Client: A phenylalanine juts from a helix of my target, a MoaD/ThiS family protein from Candidatus Verstraetearchaeota, and my nanobody sits against it.

The target is: MAIRIEFFATLRELLGTNSVELNCADTVGDAIFALIERFGEVFRDAVMEGEKIKEMVKILVNGRDVRELRGLETELSDGDCISIFPPVAGG

The starting nanobody is: QWQLVESGGGLVQAGGSLRLSCTASGFTGLVISWWWYRQTAGNEREWVAFISKRGSTEYADSVKGRFTISRDNAKNTVYLQMNSLKPEDTAVYYCAALLGRYRGFSWGQGTPVTVSS

Structure prediction before any mutation:
Amino acid sequence: MAIRIEFFATLRELLGTNSVELNCADTVGDAIFALIERFGEVFRDAVMEGEKIKEMVKILVNGRDVRELRGLETELSDGDCISIFPPVAGG
Amino acid sequence: QWQLVESGGGLVQAGGSLRLSCTASGFTGLVISWWWYRQTAGNEREWVAFISKRGSTEYADSVKGRFTISRDNAKNTVYLQMNSLKPEDTAVYYCAALLGRYRGFSWGQGTPVTVSS
């Protein structure tokens, strides 16, 4: 299974890359956690507020906002693309 | 209200085995996914193992073939069976979970494991 992650805006500079690929993620939440593992506290601080994703962070699966789907429980399929946008204004 | 509670850590001789457990205490829904991490003194936390909602597993290269992650959904519990332990496996082991019912991520406090030579 291959899931493509694309980073936008200041996340690209912060992480030093535009995109990565993940191979074992059944849900959006799995993907976010894998990214925290790969990029460490830099990514976690950019997208998390305590135990939850920051309200101003936007996550799309194939162009659709996960808040219109099942949020972090949204299931992923092979070839899906996740787009992550950081908060626009500081919190 | 709910918390992840690790247990099973301790001191063991090299070549030995330990089984860690982590339970989502007080949570009444399904845990979607589970992770194990470990952290050695002076280092960043290292991912160890993952088990998905559908039971797919993945392991760090350093533990493949020696460690096995499993889950018991009826008990909201994840396990890490650690065999053929090496001094290099000495660390504080943490579990993490994605909780259903839109509760998001939860992290444990850690259980120390020491593998003596």

Consultant: That is the target's Phe33, and the surrounding site mixes hydrophobic and acidic residues. Numbering runs sequentially along each chain, without an antibody scheme. Every structure and binding change here is computed, not measured.

Client: What about glycine in place of the nanobody's Trp35, with tryptophan in place of Arg103? Trp35, in CDR1, rests on target Phe33, while Arg103, in CDR3, has no steady partner.

Consultant: That variant comes out behind the start in the prediction. It has no reliable pose, though removing the ring from Phe33 is a plausible cost.

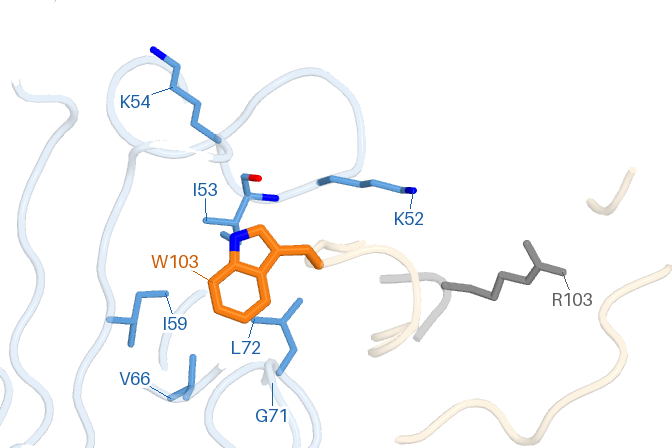
Tryptophan (orange) in place of Arg103 (gray), laid onto the earlier pose near target Ile53, Val66 and Leu72 (blue). Here and below, any dashes link polar atoms that lie close in one sampled model; the description keeps to bonds found in a majority of the models.

Client: And glycine in place of Trp35, with tyrosine in place of Arg54? That CDR2 arginine forms salt bridges with target Asp26 and Glu75.

Consultant: The calculation strongly disfavors it, and the pose is uncertain. Giving up both aromatic packing and charge pairing may be responsible. The start remains the current lead.

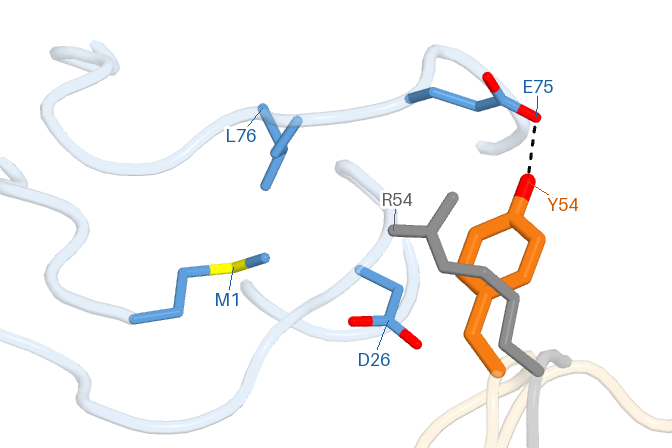
Tyrosine in place of Arg54, near target Asp26 and Glu75.

Client: What about glycine in place of Arg101, whose backbone hydrogen-bonds to target Glu73, plus tryptophan in place of the unengaged Arg103?

Consultant: This pair is predicted to be helpful and becomes the current lead. Gly101 keeps the backbone bond. Trp103 hydrogen-bonds to the backbone of target Ile53 and nestles among Ile53, Ile59, Val66, Arg67, Gly71 and Leu72. Binder Tyr102 moves from Glu73 to Lys52, and Arg54 loses its Asp26 salt bridge. Filling that largely hydrophobic pocket may help, but so may a more flexible loop or shedding the arginines.

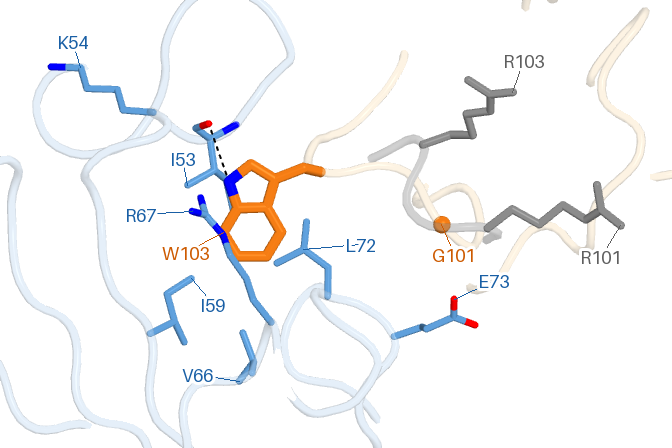
Tryptophan in place of Arg103 and glycine in place of Arg101, with the old binder laid onto the new pose, near target Ile53, Val66 and Glu73.

Client: Suppose CDR3 takes aspartate in place of Gly100, which grazes target Glu73, and tryptophan in place of Tyr102, which leans on Lys52.

Consultant: It falls far behind in the prediction, with no dependable pose. Repulsion between the aspartate and Glu73 is one possibility, and crowding by the larger ring is another.

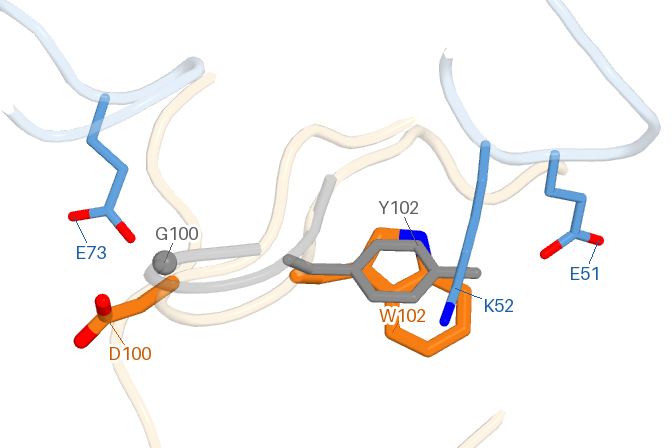
Tryptophan in place of Tyr102 and aspartate in place of Gly100, near target Glu51, Lys52 and Glu73.

Client: How about asparagine in place of Ser33 and lysine in place of Glu58? The CDR1 serine hydrogen-bonds to target Asp30, and the CDR2 glutamate touches Cys24.

Consultant: Together they are predicted to be very harmful. No trustworthy pose emerges, so I can only suggest that the space beside Asp30 suits a small side chain.

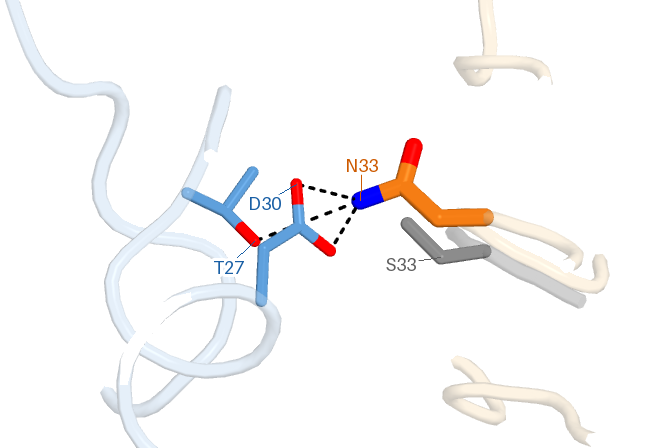
Asparagine in place of Ser33, near target Thr27 and Asp30.

Client: Take isoleucine in place of Trp35 and threonine in place of Phe105. Both old rings touch target Phe33, and Phe105, in CDR3, also meets the target's Gly29, Ile32, Met48 and Glu51 backbone.

Consultant: That variant is heavily disfavored by the calculation, and its placement is unresolved. Short, branched side chains probably cannot cover the helix as the rings do.

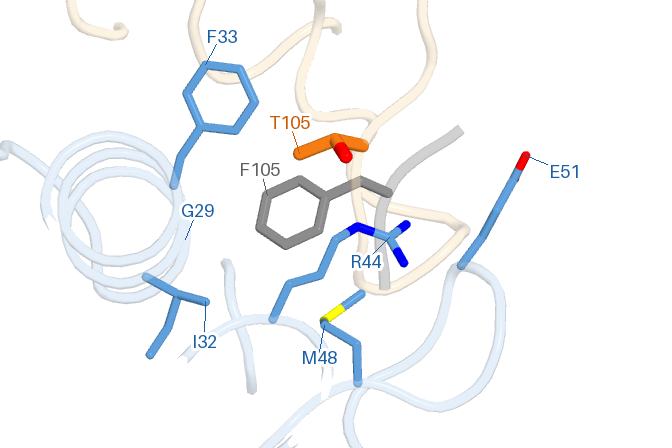
Threonine in place of Phe105, near target Ile32, Phe33 and Met48.

Client: What if lysine goes in place of that same Phe105, with methionine in place of Ala96, a CDR3 residue just brushing target Phe33?

Consultant: The prediction puts it far behind. Lys105 touches Phe33 and Glu51 and keeps the backbone bond, but loses target Gly29, Ile32 and Met48. Met96 finds no stable partner, binder Trp107 leaves Phe33, and Trp103 loses a bond to Ile53. A charged chain seems a poor fit for this hydrophobic patch.

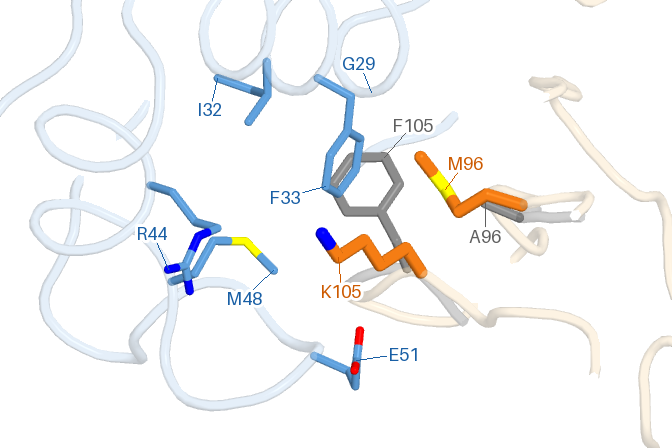
Lysine in place of Phe105 and methionine in place of Ala96, near target Phe33, Met48 and Glu51.

Client: In CDR1, consider leucine in place of Ile32, which lies against target Glu73, and glycine in place of Trp35, over Phe33.

Consultant: This is predicted to be very harmful. Leu32 keeps its contact, while Gly35 holds nothing steadily. Binder Trp107 and Ser52 lose packing, although Phe50 reaches target Phe33, Glu44 meets Glu41, and Arg54 regains its Asp26 salt bridge. The missing tryptophan is the likelier cause, since the other mutation is conservative.

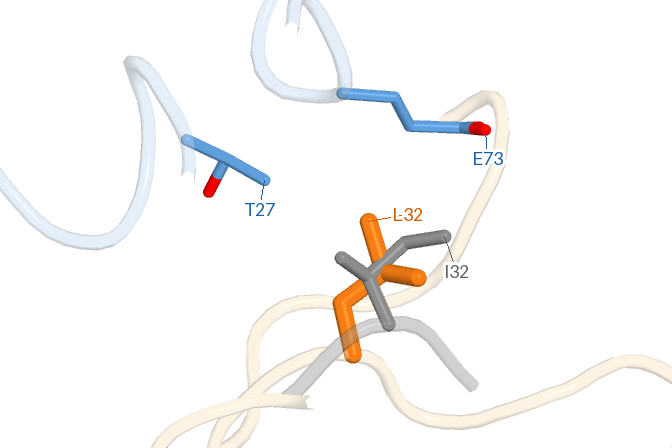
Leucine in place of the binder's Ile32, near target Thr27 and Glu73.

Client: And serine in place of that Ile32, with aspartate in place of Trp103, which fills the pocket by target Ile53?

Consultant: The calculation disfavors it sharply and settles on no clear pose. A carboxylate is probably costly to bury there, and serine may give up the packing on Glu73.

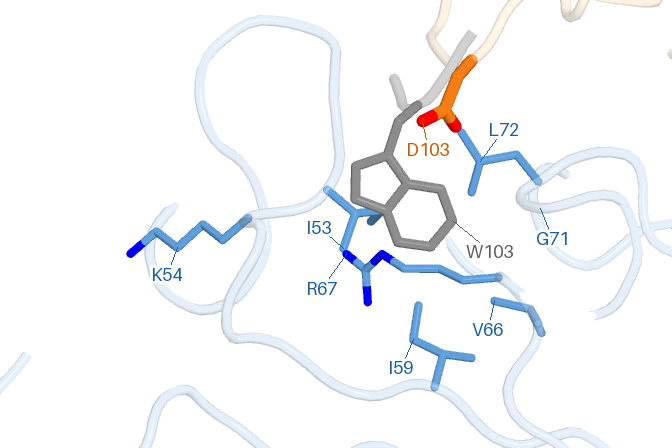
Aspartate in place of Trp103, near target Ile53, Ile59, Val66 and Leu72.

Client: What about aspartate in place of Gly100 and arginine in place of Gly104? The first glycine skims target Glu73, the second Glu51, Lys52, Ile53 and Leu72.

Consultant: That comes out far behind in the prediction, without a credible pose. The acid may repel Glu73, or the loop may lack room for arginine.

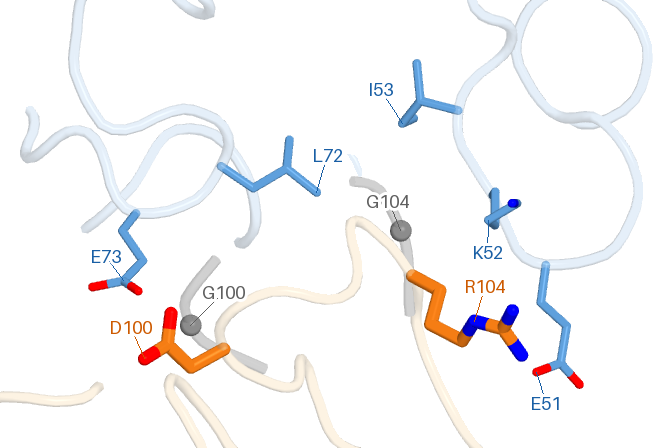
Arginine in place of Gly104 and aspartate in place of Gly100, near target Glu51, Ile53 and Glu73.

Client: Consider proline in place of Gly101, with its backbone bond to target Glu73, and arginine in place of Ser106, which scarcely reaches Glu51.

Consultant: The pair is predicted to do great harm, and the contacts are uncertain. Proline restricts the backbone and lacks an amide hydrogen, so it may disrupt this stretch of CDR3.

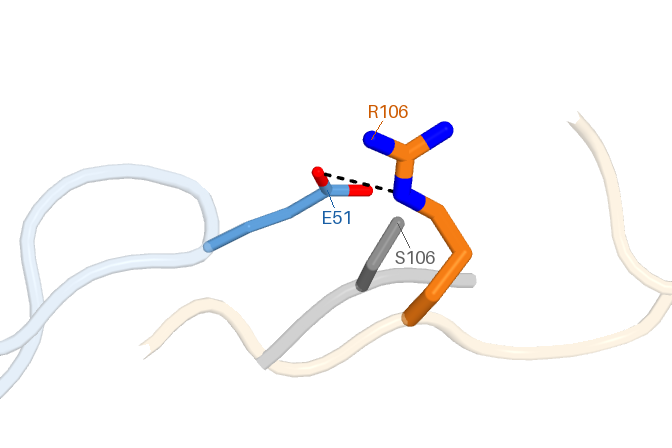
Arginine in place of Ser106, near target Glu51.

Client: What does leucine in place of Ala96 do alone, given alanine's faint contact with target Phe33?

Consultant: It is predicted to be harmless but no better, so the current lead stays. Leu96 presses on Phe33, while framework Trp107 shifts from there to target Glu51. The exchange seems to cancel out.

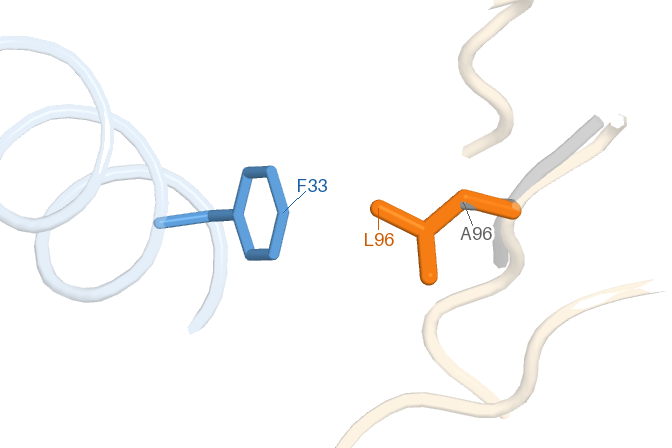
Leucine in place of Ala96, beside target Phe33.

Client: How about leucine in place of Trp35, on target Phe33, with histidine in place of Ser52, a CDR2 residue that touches and hydrogen-bonds to Asp26?

Consultant: It is strongly disfavored by the calculation. Both new residues touch the same partners, but His52 lacks the hydrogen bond. Binder Ser56 bonds to Asp26 instead, and Leu98 reaches Phe33 as Tyr37 leaves it. These substitutes apparently cannot match the broad ring and compact hydroxyl.

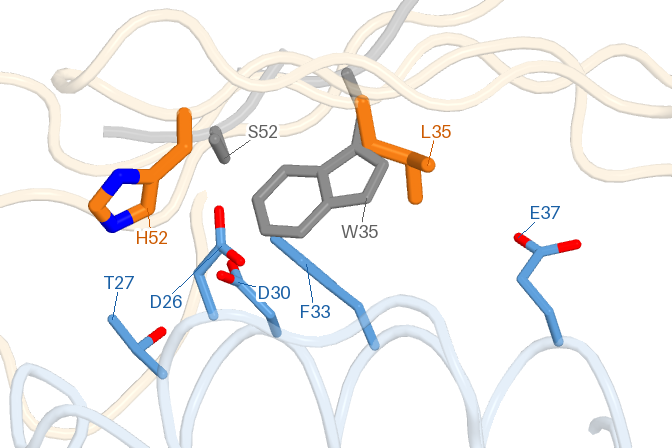
Histidine in place of Ser52 and leucine in place of Trp35, near target Asp26, Asp30 and Phe33.

Client: Take arginine in place of Lys53 and arginine in place of Tyr102. The CDR2 lysine pairs with target Glu75 close to Arg70, and the tyrosine rests on target Lys52.

Consultant: This variant comes out ahead in the prediction and is now the current lead. Arg102 forms a salt bridge with target Glu51, while Arg53 stays near Arg70 without the Glu75 bridge. Extra positive charge plausibly suits this acidic surface, though neither mutation is tested alone.

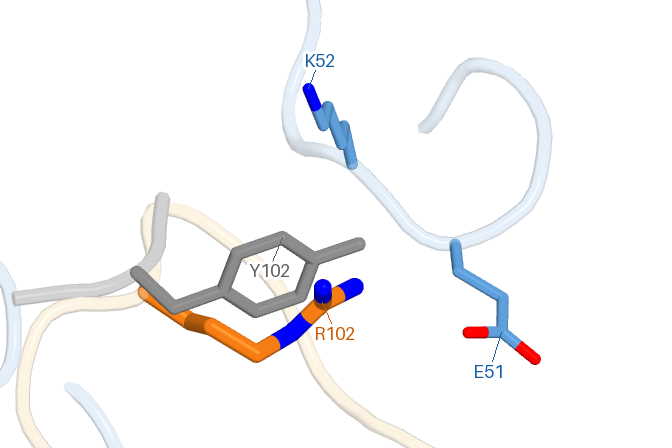
Arginine in place of Tyr102, near target Glu51 and Lys52.

Client: And tyrosine in place of Glu58, against target Cys24, with serine in place of Gly100, at the edge of Glu73?

Consultant: The calculation favors them, and both carry forward. Tyr58 still lies on Cys24, and Ser100 hydrogen-bonds to Glu73. The gain could reflect that bond, the removal of an acid facing an acidic target, or both.

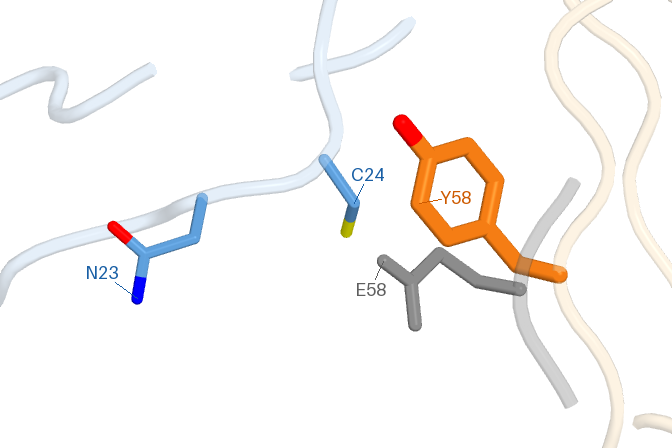
Tyrosine in place of Glu58, near target Asn23 and Cys24.

Client: What about tryptophan in place of Ala96, which now sits against target Phe33?

Consultant: That single mutation is predicted to be helpful and joins the current lead. Trp96 meets Phe33, as do binder Trp47 and Phe50, with Trp47 also reaching Glu37. Binder Tyr37 loses Phe33 and its Glu37 hydrogen bond, and Leu98 leaves Gly29. A large ring seems to reorganize the aromatic packing usefully, whereas leucine, in an earlier lead, makes no difference.

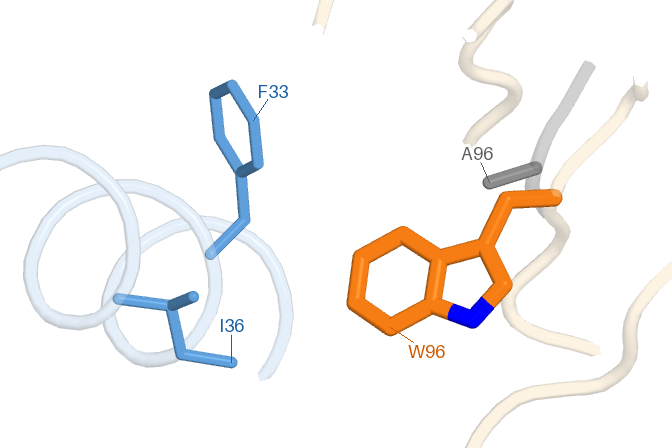
Tryptophan in place of Ala96, near target Phe33 and Ile36.

Client: Suppose glycine goes in place of Arg54, which lies on target Asp26, and serine in place of Trp103, in the Ile53 pocket.

Consultant: The prediction comes out about level, so the current lead stands. Gly54 keeps a backbone bond to Asp26, and Ser103 trades the pocket for a hydrogen bond to target Lys52. Binder Trp96, Phe105 and Trp107 make new contacts with Glu51, though Trp107 loses its backbone bond there. These may compensate, and filling the pocket appears optional in this setting.

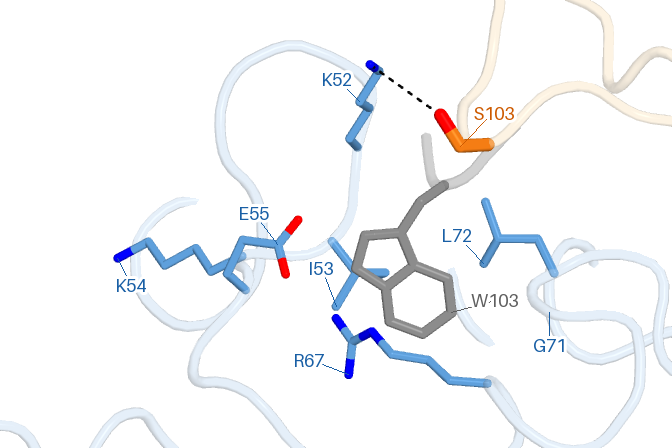
Serine in place of Trp103, near target Lys52, Ile53 and Leu72.

Client: How about tyrosine in place of Ser33, bonded to target Asp30, and alanine in place of Leu98, which touches target Leu72 from CDR3?

Consultant: That is predicted to be very harmful, with no convincing pose. Tyrosine may crowd Asp30, and alanine may leave a gap at Leu72.

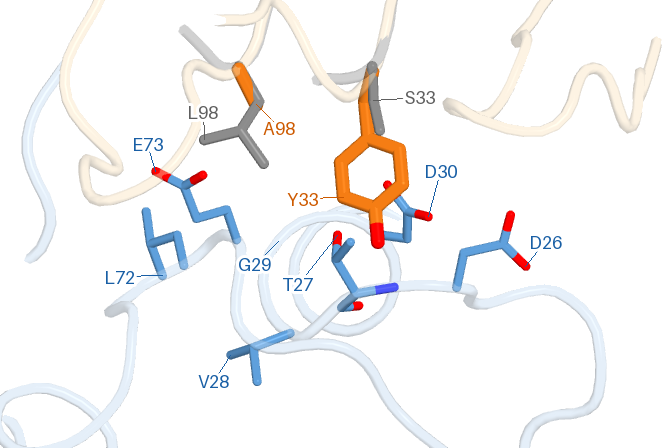
Tyrosine in place of Ser33 and alanine in place of Leu98, laid onto the earlier pose near target Asp30 and Leu72.

Client: Which design is best overall?

Consultant: The one carrying Arg53, Tyr58, Trp96, Ser100, Gly101, Arg102 and Trp103. It comes out far ahead of the start in the prediction, with a confidently modelled interface.

Its sequence is: QWQLVESGGGLVQAGGSLRLSCTASGFTGLVISWWWYRQTAGNEREWVAFISRRGSTYYADSVKGRFTISRDNAKNTVYLQMNSLKPEDTAVYYCWALLSGRWGFSWGQGTPVTVSS

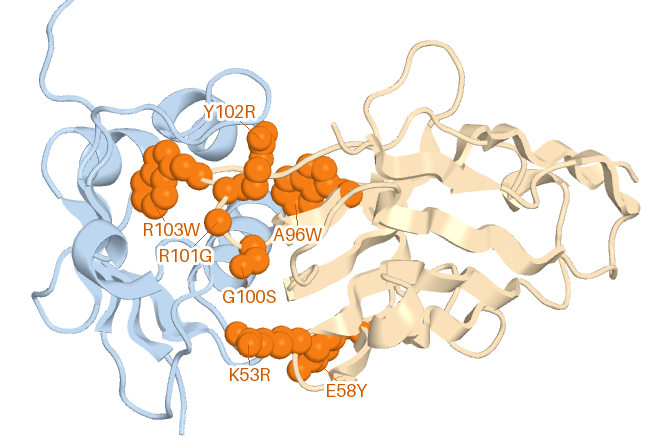
The whole final complex, with the target pale blue, the binder pale orange and side chains that differ from the start as orange spheres.

Client: So what does this target want from a binder?

Consultant: The predictions favor aromatic cover on and around target Phe33, from binder Trp35, Trp47, Phe50, Trp96 and Phe105. Only Trp96 has its benefit isolated, but every variant replacing Trp35 or Phe105 falls behind.

They also favor small hydrogen-bonding side chains facing the target's acids: Ser33 at Asp30, Ser52 at Asp26 and Ser100 at Glu73. CDR3 adds backbone bonds through Gly101, Trp103 and Phe105. Position 103 accepts tryptophan in the pocket, or serine with rearranged contacts. Arginines at 53 and 102 are favored together, though their salt bridges vary, and the final model shows only Arg53 paired, with target Glu75.

The predictions argue against aspartate at binder positions 100 or 103, larger residues at 33, 52 or 104, and proline at 101. Each warning comes from paired mutations, so the individual blame remains an inference.